Editing a minibinder against a DUF3597 domain-containing protein

The target was a DUF3597 domain-containing protein from Gammaproteobacteria.

Target sequence: MSLFNSILEKLGIGSSTAAEVPVAGQPASAAAIPVVDVVTKLEGLAASHAEKLNWKASIVDLLKLLGLDSSLTARKELAAELGCPAQQMGDSAQMNVWLHKTVLQKLAQNGGNIPQDLMN

Starting binder sequence: DIIKRRTLKILFDMQDDVSNILSYIYIELMKLKDEGKEGSDEYKGLSIAYARLNIVLKILVDMYEYVASQ

Predicted structure:
């Protein structure tokens, strides 16, 4: 199971896409993806989490908040899945910064409502 | 083995903390580079900290693997 799909499932994004069937004659954008307010969902999880996690700036903390494997091995697999350039894979900090930005961008592309400031 | 489990959790949490600090330093280094400040004392100081913390991270990863294999 892909780690990015696990992130989507934890956030409730696209969990009904297997049942998504475009209605004939409808614009796909109107029926395609329910919008999920990612910030509200993650802030709710953070409020109930025992550890203070900086999910807005850290992929490690984002994965921990979602209850997903935050290990270096898991992050390398996610980076490879999302197409991280090889030169950034060799330095975990470079990889982590790329990952955080890329995950948020892909969430926004997949039905997440994310403020542009978080995707810098 | 409770000692092993407690040790692995400590090492994992330290890896997470060091990884977060390294990411922060990397971002600051790139900002300074984009501003043309690669020759500045700030850039040089952060570059040294970055290199040292990468060594610490490697040690934490190696220690985790060692304890996990026991």
């Amino acid at each position: 199971m892909s780690l990015f799909n696990s992130i989507l499932e934890k956030l409730g994004i696209g969990s009904s896409t297997a049942a998504e069937v475009p209605v004939a004659g409808q614009p796909a954008s109107a029926a395609a993806i329910p919008v999920v307010d990612v910030v509200t969902k993650l802030e709710g999880l953070a409020a109930s989490h025992a550890e203070k996690l900086n999910w807005k700036a850290s992929i490690v903390d984002l994965l921990k908040l979602l209850g997903l494997d935050s290990s270096l091995t898991a992050r390398k697999e996610l980076a490879a899945e999302l197409g991280c350039p090889a030169q950034q894979m060799g330095d975990s900090a470079q990889m982590n910064v790329w990952l955080h930005k890329t995950v948020l961008q892909k969430l926004a592309q997949n039905g997440g409502n994310i403020p542009q400031d978080l995707m810098n | 083995d409770i000692i092993k489990r407690r040790t692995l959790k400590i090492l994992f949490d330290m890896q997470d903390d060091v990884s977060n600090i390294l990411s922060y330093i990397y971002i600051e280094l790139m900002k300074l580079k984009d501003e043309g400040k690669e020759g500045s004392d700030e850039y040089k100081g952060l570059s040294i900290a970055y290199a040292r913390l990468n060594i610490v991270l490697k040690i934490l990863v190696d220690m985790y693997e060692y304890v996990a294999s026991q």

Every structure and binding effect described here was computed, not measured.

1. Within the binder, Y50E decreased predicted affinity for the target. Y50, on the binder's second helix, had hydrogen-bonded to target D91 and rested against D91 and A93. The mutant could not be placed reliably, but trading a ring for a negative charge beside an aspartate was plausibly unfavorable. The starting design remained the current lead.

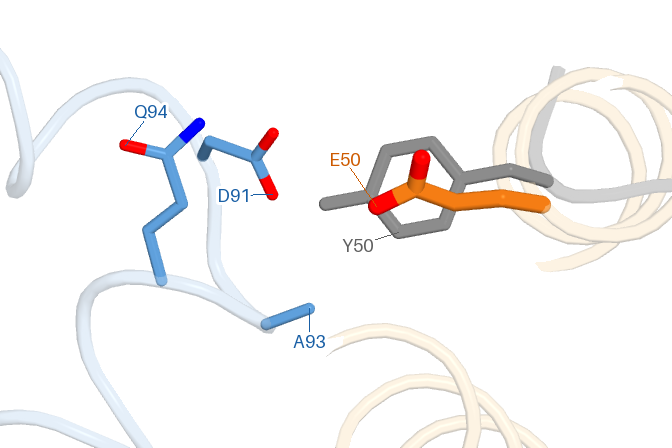
Y50E near target D91, A93 and Q94, with the old side chain gray, the new one orange and target residues blue. In every panel, a dashed line is a polar contact in that particular model; the text follows the consensus of the predictions, so the two can differ.

2. With D13S+Y26D, the binder was predicted to bind far more weakly than the current lead. On its first helix, D13 had only grazed target K64, while Y26 had lain against target Q94 and V97. No dependable pose emerged. Aspartate would cover valine poorly, though the effects of the two edits could not be separated.

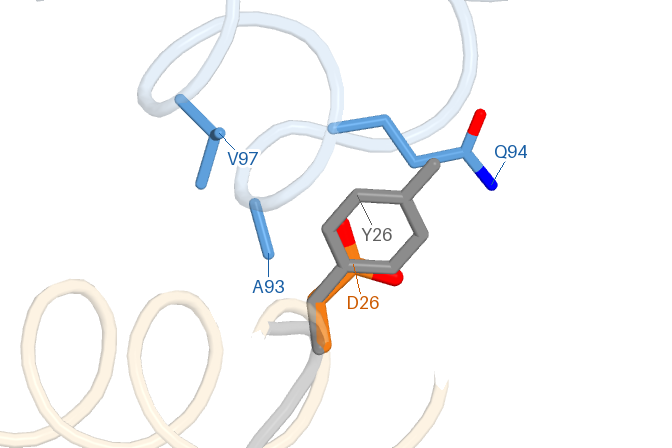
Y26D, laid onto the earlier design's pose, with target A93, Q94 and V97.

3. Predicted binding after Y26H was weaker. The mutant's position on the target was uncertain, but this single edit showed that residue 26 mattered. Histidine's smaller, more polar ring probably suited target Q94 and V97 less well than tyrosine's.

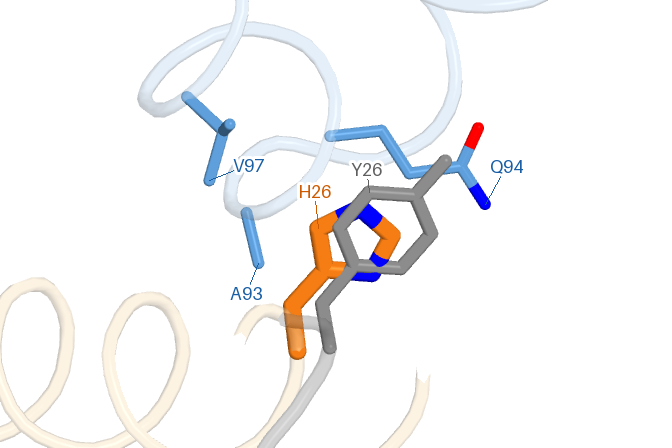
Y26H beside target A93, Q94 and V97.

4. The D16N+Y50V edits lowered the binder's computed affinity. D16, on the first helix, had touched target V60 and formed a salt bridge with target K64. Asparagine removed that charge, while valine lacked the hydroxyl Y50 had offered target D91. The new contacts were unresolved, and either loss could have been responsible.

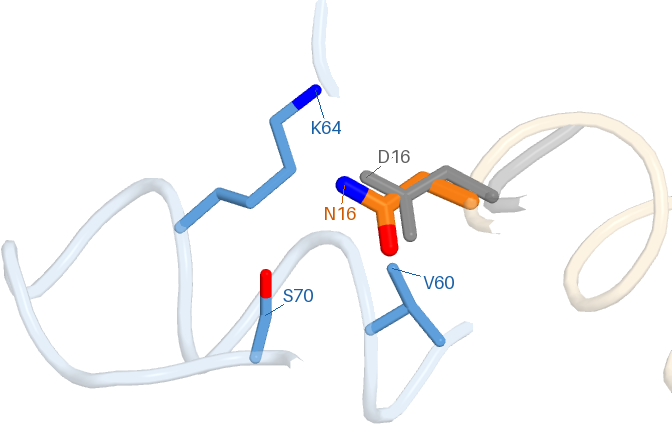
D16N with target V60, K64 and S70.

5. The S23Q+S47A mutant was predicted to bind about as strongly as the current lead. On the first helix, S23 had skimmed target A93, N96 and V97. The longer glutamine hydrogen-bonded to the backbone of target A57 and leaned on V97, while binder Y26 gained contact with A93. Position 47, on the second helix, had no steady partner either way. Extra contacts brought no clear benefit, and neither edit was kept.

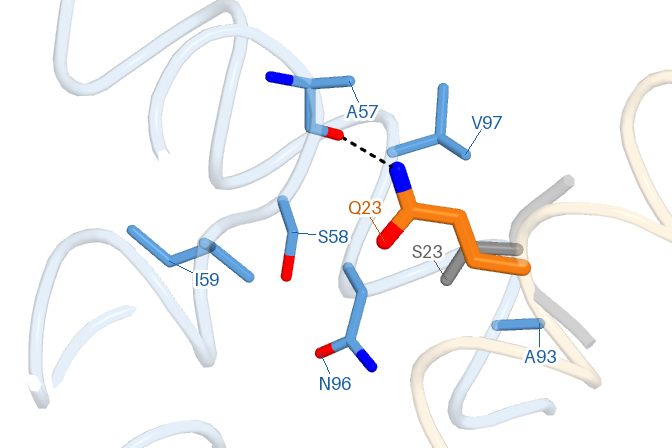
S23Q among target A57, S58, A93, N96 and V97.

6. Modelled binding after Y26I+L57S was much weaker. Isoleucine replaced the flat ring facing target Q94 and V97 with a branched chain. Binder L57, on the second helix, had scarcely reached target S92, although serine there might have loosened the binder's own packing. Without a trustworthy pose, both explanations stayed open.

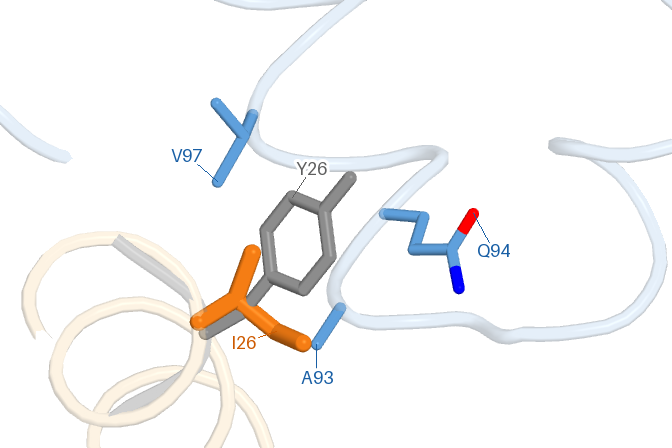
Y26I, overlaid on the earlier design's pose, near target A93, Q94 and V97.

7. Introducing D16P+I27L decreased the binder's expected affinity. D16 had paired with target K64, and I27, further along the first helix, had contacted target V97. The mutant found no clear placement. Proline removes the charge and tends to disrupt helices, making it the likelier cause, but neither edit was tested alone.

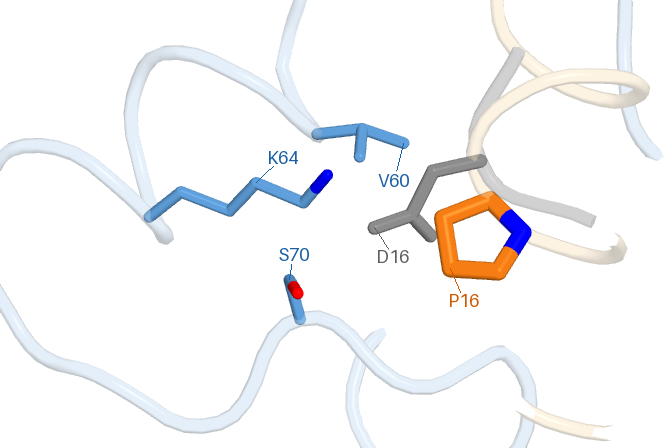
D16P near target V60, K64 and S70.

8. The binder carrying D13A+D16K was predicted to bind far more weakly than the current lead. Both aspartates near target K64 were gone, and a positive charge had replaced its salt-bridge partner. Repulsion between the lysines was a reasonable inference, though the complex could not be modelled with confidence.

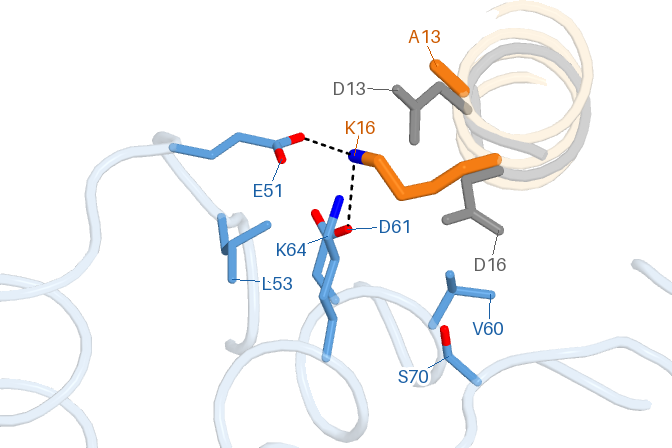
D13A+D16K with target residues including V60, D61, K64 and S70.

9. Computed binding after D16N alone was about the same. Asparagine stayed against target V60 and exchanged the K64 salt bridge for a hydrogen bond to target S70, which binder F12 now also touched. The charge therefore seemed replaceable here, pointing to Y50V, alone or in combination, as the trouble in mutant 4. The current lead was unchanged.

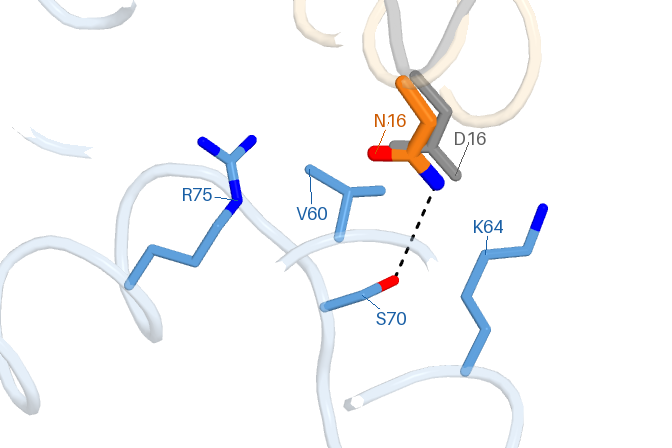
D16N beside target V60, K64, S70 and R75.

10. The L22Y edit left predicted affinity essentially unaltered. On the first helix, L22 had just brushed target A93, whereas tyrosine settled against D91 and A93 and hydrogen-bonded to D91. Binder D16 added contact with target K64, and binder S23 engaged target A93 and N96. However, binder Y50 lost its packing against D91, suggesting that the tyrosines competed for one patch. The edit was dropped.

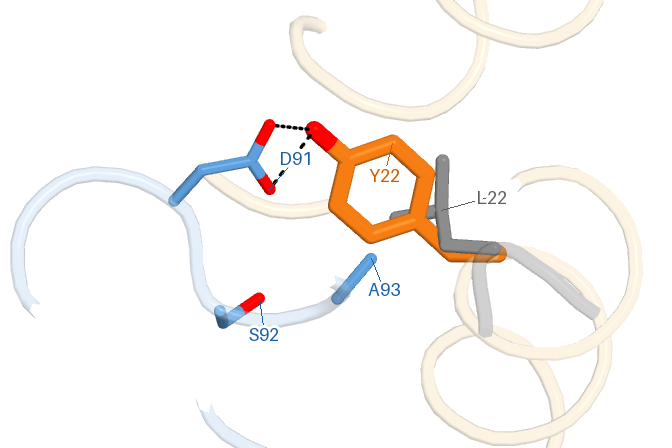
L22Y with target D91, S92 and A93.

11. With F12K+D16N, the binder was expected to bind about as strongly as the current lead. Position 12, on the first helix, swapped contact with target S71 for a salt bridge to target D69, and N16 again traded K64 for S70. Binder S19 gained a hydrogen bond to target R75, and binder Y26 met target A93. Gains and losses apparently balanced, so the starting design stayed.

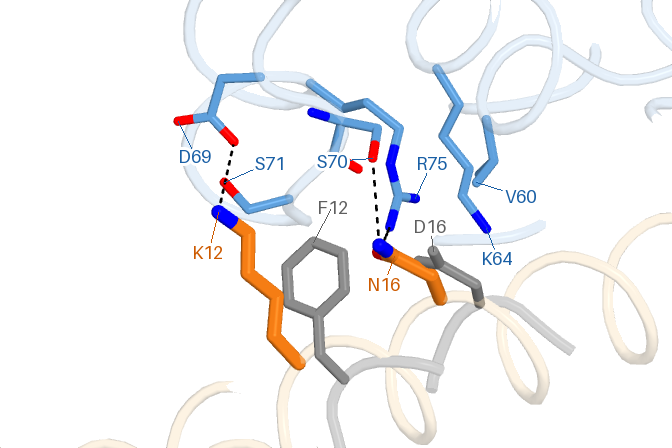
F12K+D16N among target V60, K64, D69, S70, S71 and R75.

12. Predicted binding after D16E+S19D was stronger. The longer E16 retained target V60 and the K64 salt bridge while also hydrogen-bonding to S70. One helical turn away, S19 had hardly engaged target V60, R75 and N96, but D19 formed a salt bridge with R75 and hydrogen bonds to S92 and N96. Binder S23 also bonded to N96. Both acids appeared well matched to this basic, polar patch, and the pair became the current lead.

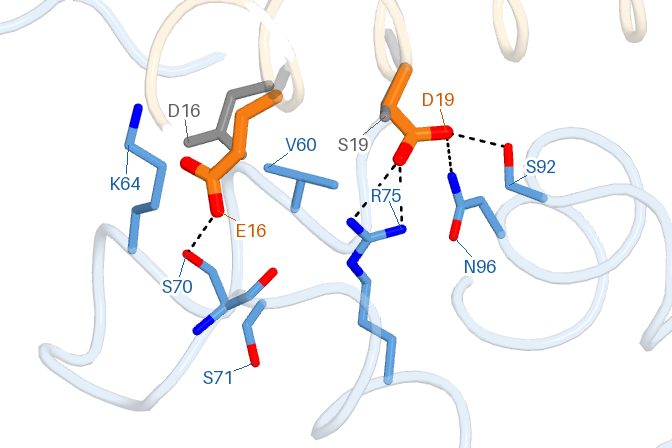
D16E+S19D with target V60, K64, S70, R75, S92 and N96.

13. Adding F12Q+Q15E increased the binder's computed affinity. Q12 preserved phenylalanine's contact with target S71. Nearby on the first helix, Q15 had lacked a steady partner, while E15 formed a salt bridge with target R75. Arginine can engage several acids at once, which may explain the gain, although Q15E was not isolated. Both edits were carried forward.

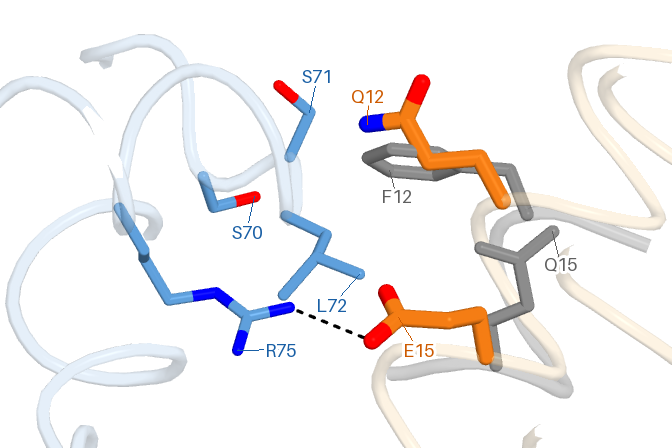
F12Q+Q15E near target S70, S71, L72 and R75.

14. The Q12H+L22M mutant was predicted to bind much more weakly than the current lead. Histidine still touched target S71, and methionine made fuller contact with target A93 than leucine had. These contacts did not explain the large drop, and the pair was discarded.

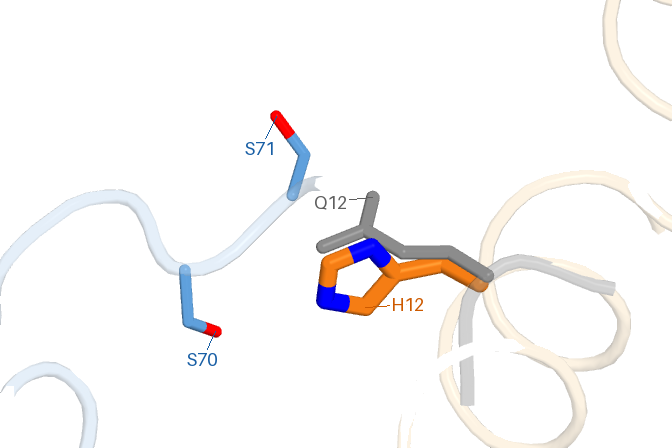
Q12H beside target S70 and S71.

15. Modelled binding after Y26M was far weaker. Methionine met the same target residues as tyrosine, Q94 and V97, so simply reaching them was not enough. Together with the aspartate, histidine and isoleucine mutants, this suggested a preference for tyrosine's broad, rigid ring. Y26 stayed.

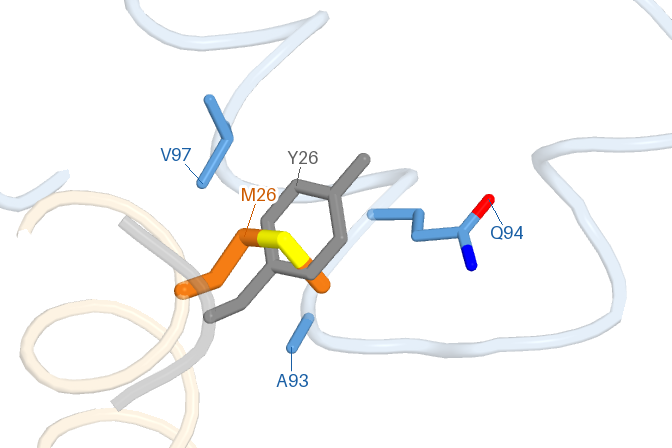
Y26M with target A93, Q94 and V97.

16. Within the binder, S23L+I27W made little difference to expected affinity. Position 23 gave up its hydrogen bond to target N96 for contact with target S58, and tryptophan sat against target V97 as isoleucine had. This area seemed to accommodate extra bulk without rewarding it, and neither edit was adopted.

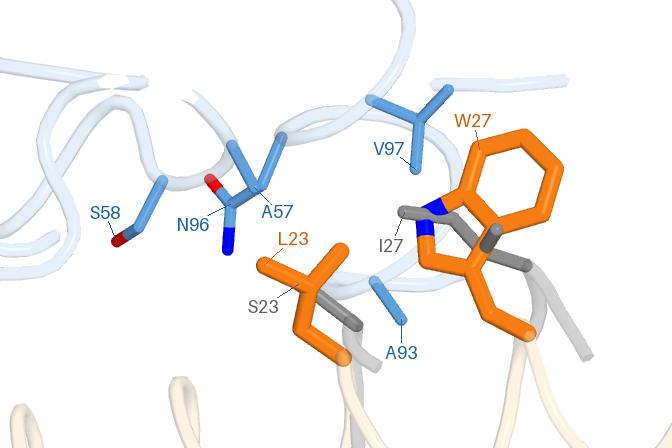
S23L+I27W among target A57, S58, A93, N96 and V97.

17. With D1S, the binder was predicted to bind more strongly than the current lead. This residue, in the loop at the binder's N-terminus, had no steady target contact before or after, so the interface offered no explanation. The mutant became the current lead.

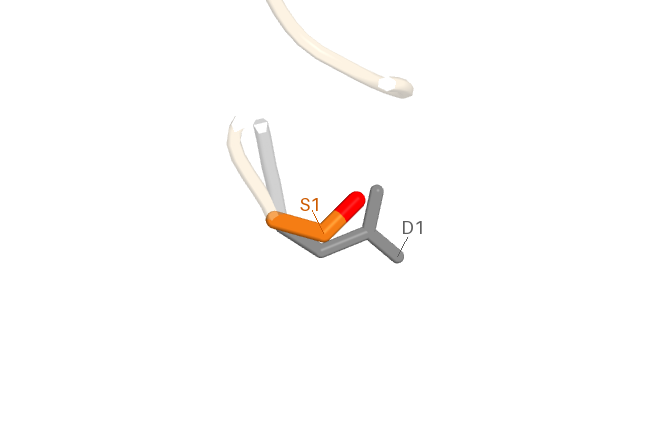
D1S, with no target residue close enough to be drawn.

18. Computed binding after E16H was much weaker. Histidine kept contact with target V60, K64 and S70 and hydrogen-bonded to S70, including its backbone, but lost the K64 salt bridge and the bond to the S71 backbone. Binder Q12 also lost target S71, and binder N20 lost target V60. Since neutral asparagine had been tolerated earlier, the ring's shape probably mattered alongside the missing charge. E16 was retained.

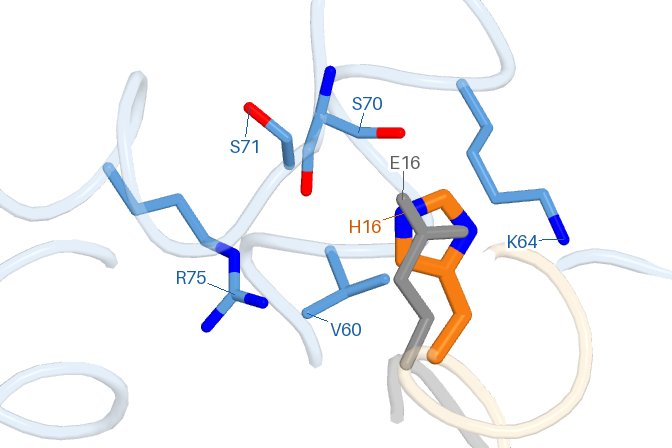
E16H near target V60, K64, S70, S71 and R75.

The best design overall was mutant 17, carrying D1S+F12Q+Q15E+D16E+S19D. It was predicted to bind far better than the start, with a confidently modelled interface.

Final binder sequence: SIIKRRTLKILQDMEEDVDNILSYIYIELMKLKDEGKEGSDEYKGLSIAYARLNIVLKILVDMYEYVASQ

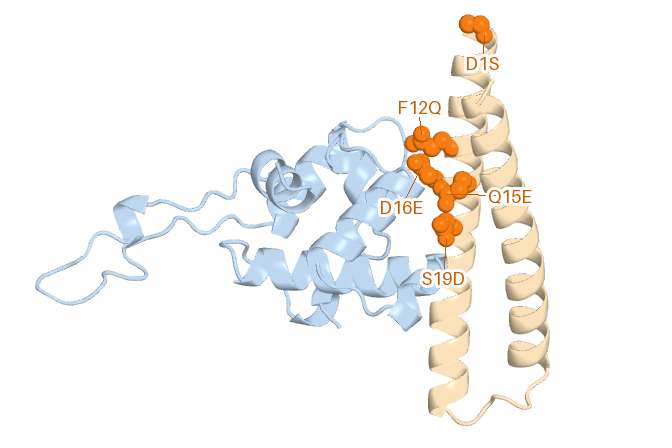
The whole final complex, with the target pale blue, the binder pale orange and side chains that differ from the start as orange spheres.

The predictions favored a binder with an acidic stretch on its first helix. E15 and D19 paired with target R75, with E15 also touching L72 and D19 bonding to S92 and N96. E16 reached target V60, K64, S70 and the S71 backbone. Polar amides flanked these acids: binder Q12 lay against target S71, and the unedited N20 hydrogen-bonded to target S58 and D61. Serine was preferred to aspartate at binder position 1, for reasons unknown.

Elsewhere, the predictions favored keeping binder Y26 against target Q94 and V97, binder Y50 against target D91 and A93, and a hydrophobic side chain at position 27 beside V97. They argued against replacing either tyrosine, against histidine at position 16 and, on the evidence of paired edits only, against lysine or proline there and Q12H+L22M. Larger side chains at binder positions 22, 23 and 27 brought no clear predicted gain, even when they made new contacts.